An exposed beta strand poses a double chemical problem: its backbone needs hydrogen-bond partners, while the oily side chains around it need cover from water. Here the strand belongs to a cyanobacterial transcriptional repressor, and the binder is an 80-residue miniprotein.

Target sequence: MGKPTRSQQQVLALLDRLNRPVSAREIYDHLSRESRIGMATVYRALDALRREGTIKVGVRANGEAAYSPLPLDRHYLHCLHCGCDIPLAACPLGHNLQPLDPAIPFTVYYHTLEFFGVCGDCQGVAS

Starting binder: GPKIGFNLMLVLKPNGDSIVIRAENIDLDKKSSKKKYEAKVKHKKVSSATVTVQPDNILEILLKFKSGKEMKIKIDLNLQ

A model of the two together, with the target as the first chain:
């Protein structure tokens, strides 16, 4: 493995601080306040970190990629009405992949899991 | 009743191979466990993915591989 570049270090530090899955746009918005970093540089750093296996890449409800540090095992429900993200207390899949389906024909390096639906507050308003 | 969707990605290698599964409009208020939801699945070795709602707020994903093998993945929504 090569040493992380300055941009990779900036991205990793931000992901660790935010402690939730975030999009490349969000990463750019945060970092561009602190330094002269371009969106292309953010994408290149994320791609390098993904290839090195130091971050997770998942998919949001809208199809957008979401990035998090590899140890982060947090999952959210994205509300389609208000747009808020409701954290789940525990991983719905982590330990269940193995005890519930012993015949898994492959090894999982990591997973990402994002839910979307309608939160409790919006259900109270819903038609 | 409440409806839920999910995006699940199972990454098999750090820099490549992954199985992407998306399901939408799953009705959690189900008195009929026979209802099946077709999920979008993206992987060269997988032919289909089907989601059913099981007792106790468990979603079961059945992955059918092109080889004819099958695999079940369970999502436990009660981990609060």
């Amino acid at each position: 493995m090569g040493k992380p570049t300055r941009s990779q270090q900036q991205v990793l530090a931000l992901l660790d601080r935010l402690n939730r899955p975030v999009s490349a746009r969000e990463i750019y918005d945060h970092l561009s306040r602190e330094s002269r970093i371009g969106m292309a540089t953010v994408y290149r750093a994320l791609d390098a970190l993904r290839r090195e296996g130091t971050i997770k890449v998942g998919v949001r409800a809208n199809g957008e990629a979401a990035y998090s540090p590899l140890p982060l095992d947090r999952h959210y429900l994205h509300c389609l009405h208000c747009g808020c993200d409701i954290p789940l207390a525990a991983c719905p899949l982590g330990h269940n992949l193995q005890p519930l389906d012993p015949a898994i024909p492959f090894t999982v390096y990591y997973h990402t899991l994002e839910f979307f639906g309608v939160c409790g507050d919006c259900q109270g308003v819903a038609s | 009743g409440p409806k839920i969707g999910f995006n699940l990605m199972l990454v098999l290698k750090p820099n490549g191979d992954s199985i992407v599964i998306r399901a939408e409009n799953i009705d959690l208020d189900k008195k009929s466990s026979k209802k099946k939801y077709e999920a979008k699945v993206k992987h060269k070795k997988v032919s289909s993915a089907t989601v059913t709602v099981q007792p106790d707020n468990i979603l079961e994903i059945l992955l059918k591989f092109k080889s004819g093998k099958e695999m079940k993945i369970k999502i436990d929504l009660n981990l609060q």

All structures and binding effects are computed predictions, with no experimental measurements behind them.

The binder's first strand pairs with the target's strand from Y109 to F116, and its sixth strand lies against target P92, L93 and L97. Each round makes one change to the baseline, the best design so far.

The first round is K72H, in the binder's sixth strand, where the lysine has no lasting contact with the target. Predicted affinity falls sharply. The variant cannot be placed on the target with confidence, and the contacts do not explain why.

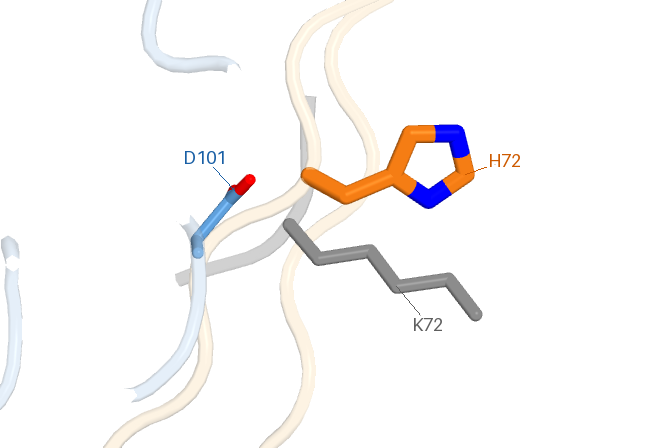
K72H overlaid on the earlier pose near target D101, with the old side chain gray, the new one orange and target residues blue. Throughout, dashed lines are the polar contacts of just the one model drawn; the description keeps to bonds found in a majority of the models.

K3D reverses a charge in the binder's opening loop, where the lysine only brushes target F116, G117 and V118. The calculation strongly disfavors it. No reliable binding arrangement emerges, so any role for the charge remains a guess.

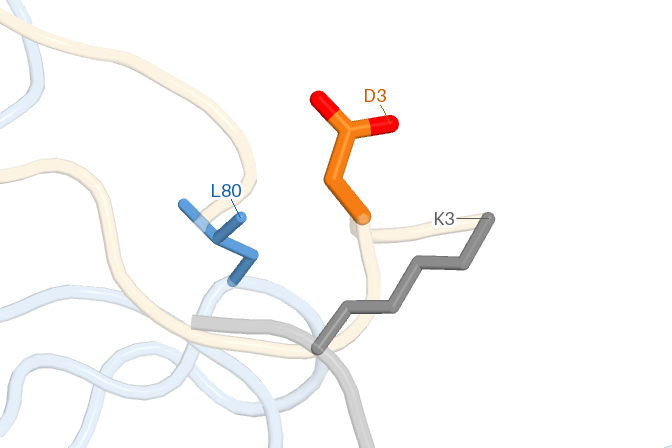
K3D overlaid on the earlier pose, near target L80.

Next comes I73L, at a sixth-strand residue resting against target L97. This variant is expected to be a much weaker binder. Its position on the target is uncertain. Isoleucine branches at the beta carbon and suits strands well, so moving the branch outward may disturb the strand or its fit.

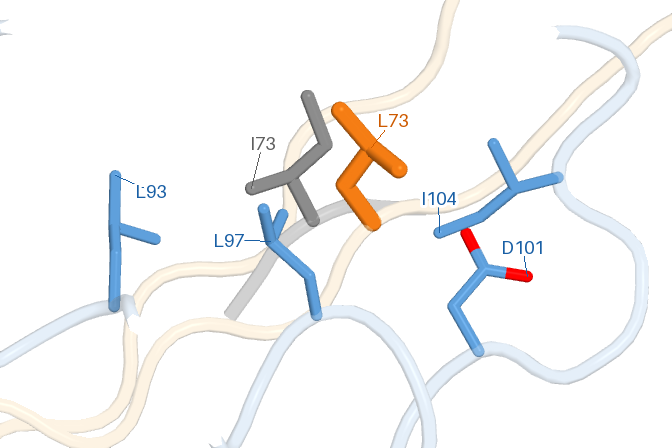
I73L overlaid on the earlier pose, with target L93, L97, D101 and I104.

V11A shortens a first-strand residue that makes backbone hydrogen bonds with target Y109 and Y110 and leans on Y110. Predicted binding is essentially unchanged. Alanine keeps all these contacts, suggesting that the backbone does most of the work here. The baseline retains valine.

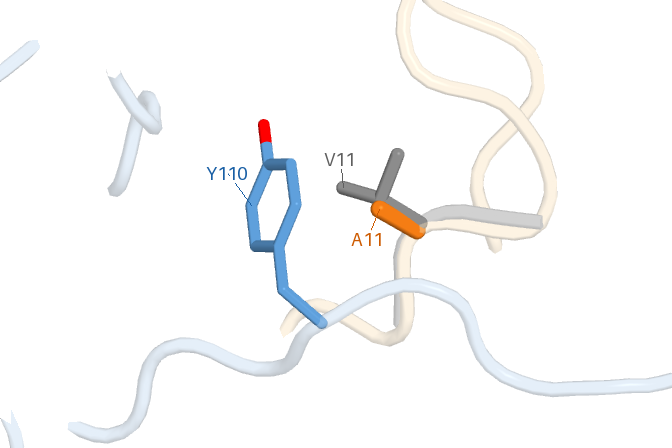
V11A beside target Y110.

Its neighbor, binder L12, nestles against target F106 and V108. With L12V, predicted affinity falls. Valine still touches F106 but loses V108; binder H43 and K45 now meet F106, while M71 leaves it. The shorter side chain probably cannot span this hydrophobic patch.

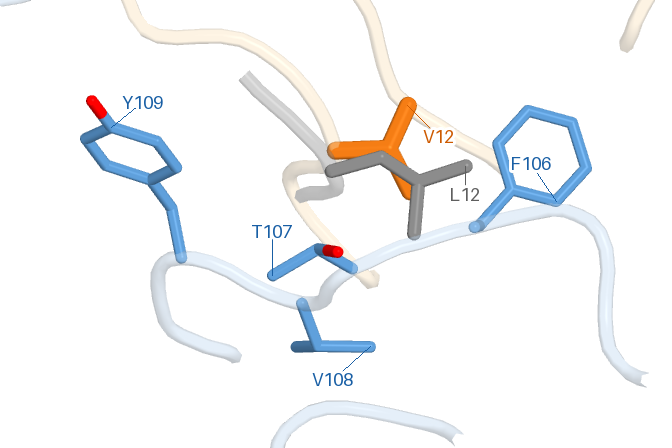
L12V with target F106, T107, V108 and Y109.

M9H alters a first-strand residue whose backbone pairs with target T112. The change is expected to hurt. That pairing survives, but histidine adds no contact, and binder R22 comes away from target F116. A short, rigid ring may fit less comfortably here than a flexible chain.

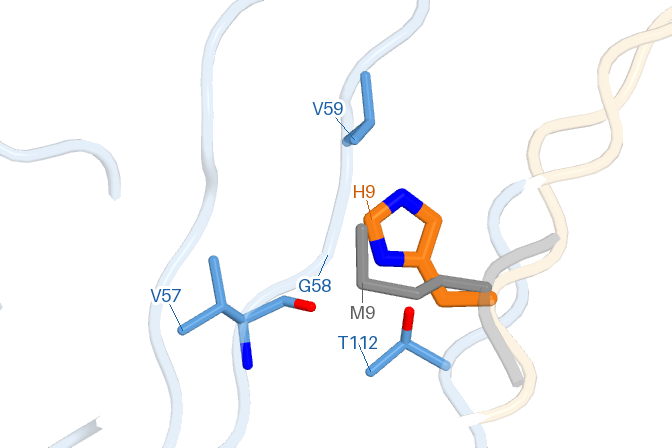
M9H with target V57, G58, V59 and T112.

P14I replaces a binder loop proline that lies against target Y109. Predicted binding is greatly reduced, and the complex no longer has a dependable model. Proline restricts the backbone, so it may help shape the turn after the first strand.

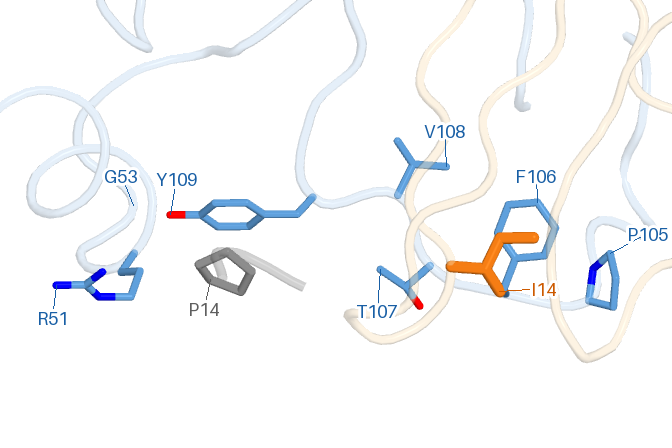
P14I overlaid on the earlier pose, with target R51, G53 and P105 through Y109.

In the first strand, binder N7 touches target V59, hydrogen-bonds to the backbone of R60 and pairs backbone to backbone with E114. N7H leaves predicted affinity about level. Of these, histidine keeps only the E114 pairing, and binder R22 and E24 both lose target F116. The contacts do not reveal why these losses cost so little. Asparagine stays.

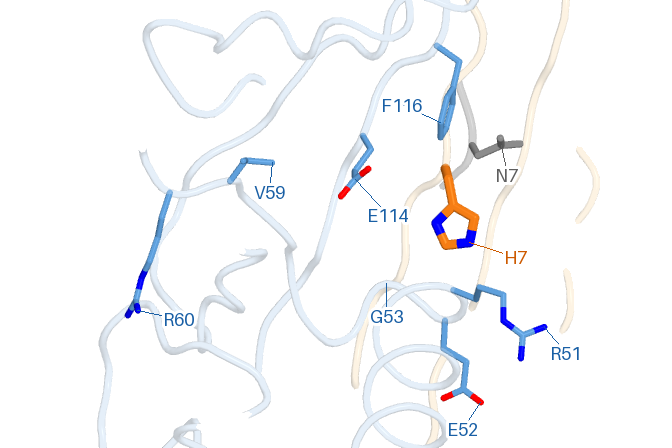
N7H with nearby target residues including V59, R60, E114 and F116.

M9K returns to the binder methionine paired with target T112. Predicted binding is improved. Lysine keeps the pairing and adds a hydrogen bond to the backbone of target V57. Its long, flexible chain likely carries the amine to a carbonyl oxygen, a bond that methionine cannot donate and histidine may be unable to reach. M9K joins the baseline.

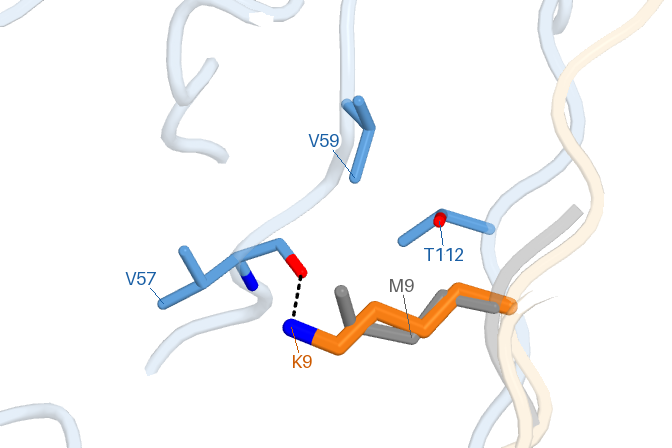
M9K with target V57, V59 and T112.

G16L adds a side chain at the start of the binder's second strand, where glycine just grazes target R50. Predicted affinity rises. Leucine settles against target Y109, while binder P14 loses that contact. Binder K13 now touches target T107 and forms a backbone hydrogen bond with it, and binder L10 reaches target L97. The gain plausibly comes from covering the tyrosine and extending the strand pairing. G16L is carried forward with M9K.

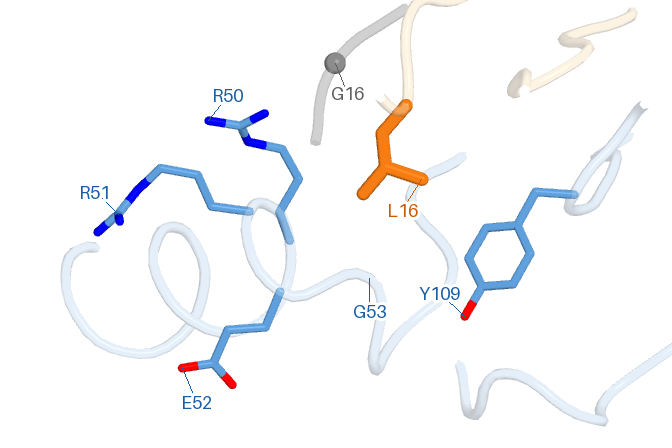
G16L, with the old binder overlaid on the new pose, near target R50 through G53 and Y109.

E70S removes a negative charge from the sixth strand, at a residue in only glancing contact with target I104. The calculation shows no clear preference. Serine makes no steady contact; binder K69 picks up I104, while M71 shifts from I104 to target P99. This position seems peripheral, and the baseline keeps glutamate.

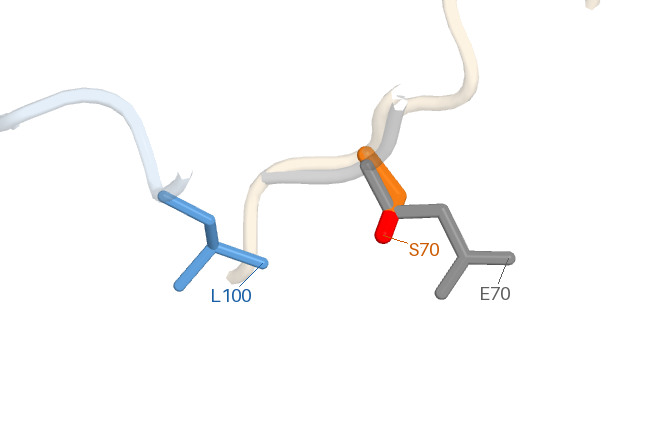
E70S near target L100.

Further along that strand, I75L reshapes a side chain lodged against target L93 and F115. Predicted binding is about the same. Leucine keeps both partners and also touches target L113, so this patch apparently accepts either shape. The change is not adopted.

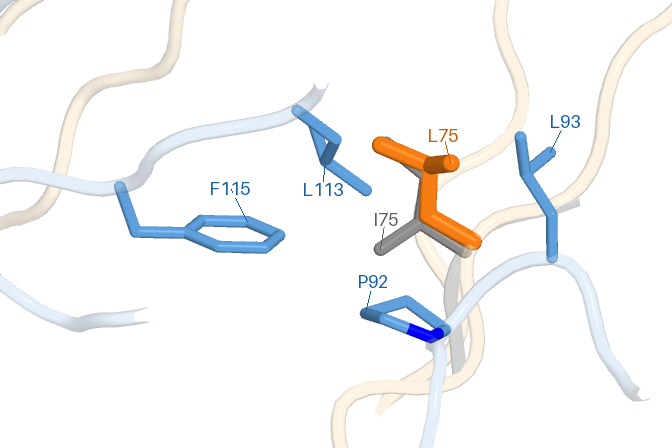
I75L with target P92, L93, L113 and F115.

F65Y adds a hydroxyl to a fifth-strand ring that rests on target F106. The variant is expected to bind about as well as the baseline. Tyrosine meets target I104 instead, and binder M71 loses I104. Binder L10 takes up F106, V11 gains target Y109, and K69 moves from target A103 to D101. These exchanges may simply cancel, and phenylalanine remains.

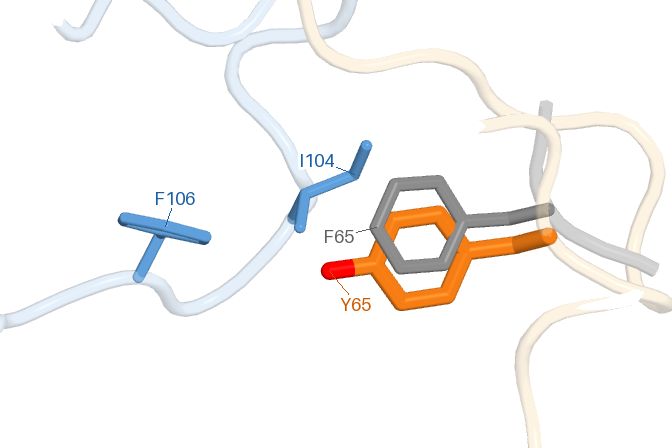
F65Y with target I104 and F106.

In the second strand, binder R22 hydrogen-bonds to the backbone of target A61 and lies against F116. R22M is expected to hurt badly. Methionine holds neither contact, and binder L10 also loses target L97. Arginine probably suits this spot because its guanidinium group can both donate to a carbonyl and lie against an aromatic ring.

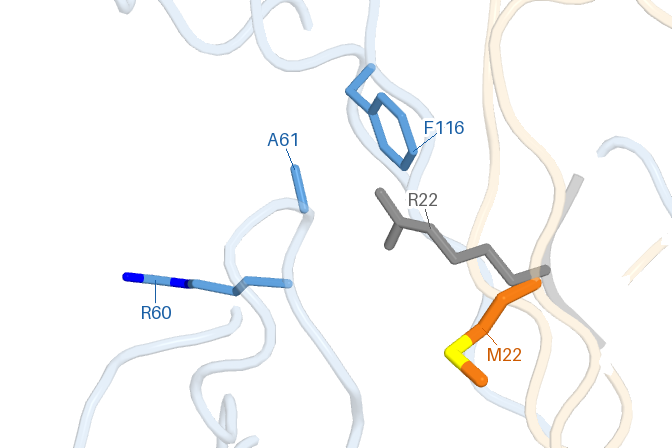
R22M with target R60, A61 and F116.

M71I puts a branched residue into the sixth strand, where methionine covers target I104 and F106. Predicted affinity hardly moves. Isoleucine keeps F106 and trades I104 for P99. Elsewhere, binder L10, I19 and K69 lose target L97, F106 and A103, respectively. This region appears to tolerate some repacking, and the baseline keeps methionine.

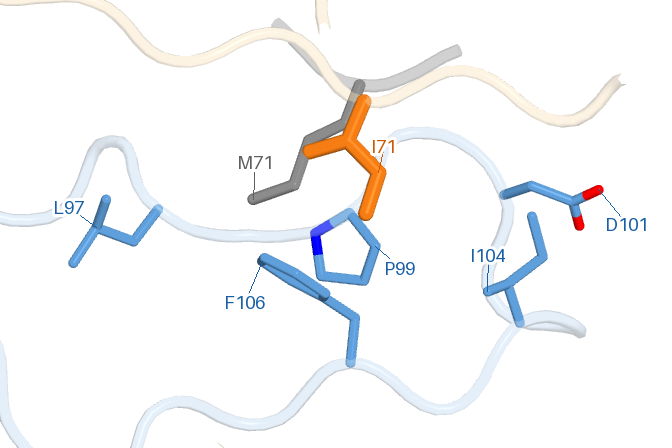
M71I with target L97, P99, D101, I104 and F106.

K9E reverses the charge of the binder lysine that hydrogen-bonds to target V57 and pairs with T112. Predicted binding is much reduced. The T112 pairing persists, but the V57 bond disappears and binder N7 loses target V59; binder L10 gains target V108, and M71 gains P99. A carboxylate cannot donate to a carbonyl and may be repelled by it, consistent with lysine faring best of the residues tried here. The change is dropped.

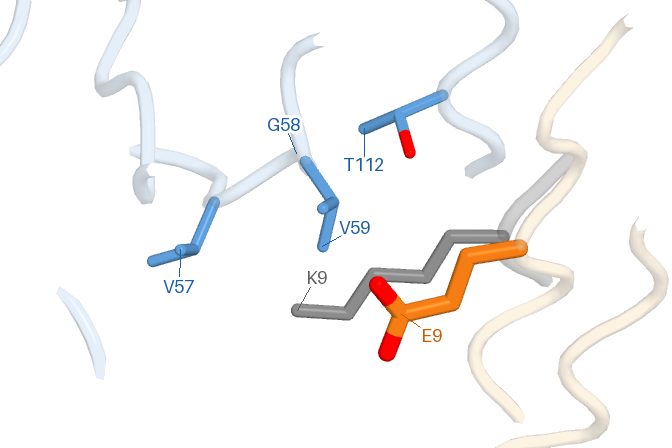
K9E with target V57, G58, V59 and T112.

The best design overall carries M9K and G16L. It has a confidently modelled interface and is expected to be a much stronger binder than the starting design.

Final binder: GPKIGFNLKLVLKPNLDSIVIRAENIDLDKKSSKKKYEAKVKHKKVSSATVTVQPDNILEILLKFKSGKEMKIKIDLNLQ

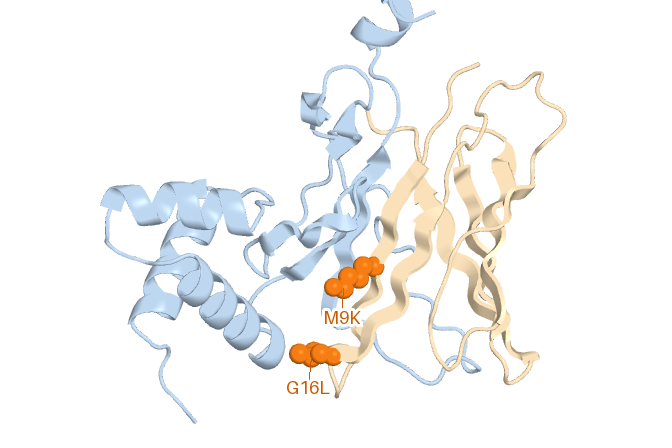
The final complex, with the target pale blue, the binder pale orange and the side chains from M9K and G16L as orange spheres.

For this target, the predictions favor a binder strand whose backbone pairs along target T107 to F116, backed by hydrophobic side chains. Binder F6, L8, I75 and L77 cover the patch around target L113 and F115, while L12 spans F106 and V108, and I73 meets L97. The calculation also prefers long hydrogen-bond donors directed at the target's backbone, with lysine at binder position 9 for V57 and arginine at 22 for A61, and it favors leucine at 16 against Y109.

The changes tried at binder positions 7, 11, 65, 70, 71 and 75 are tolerated without a predicted gain. The predictions argue against histidine and especially glutamate at 9, valine at 12, methionine at 22 and leucine at 73. They also favor leaving binder K3, P14 and K72 alone, although each rests on a single replacement whose complex could not be reliably modelled.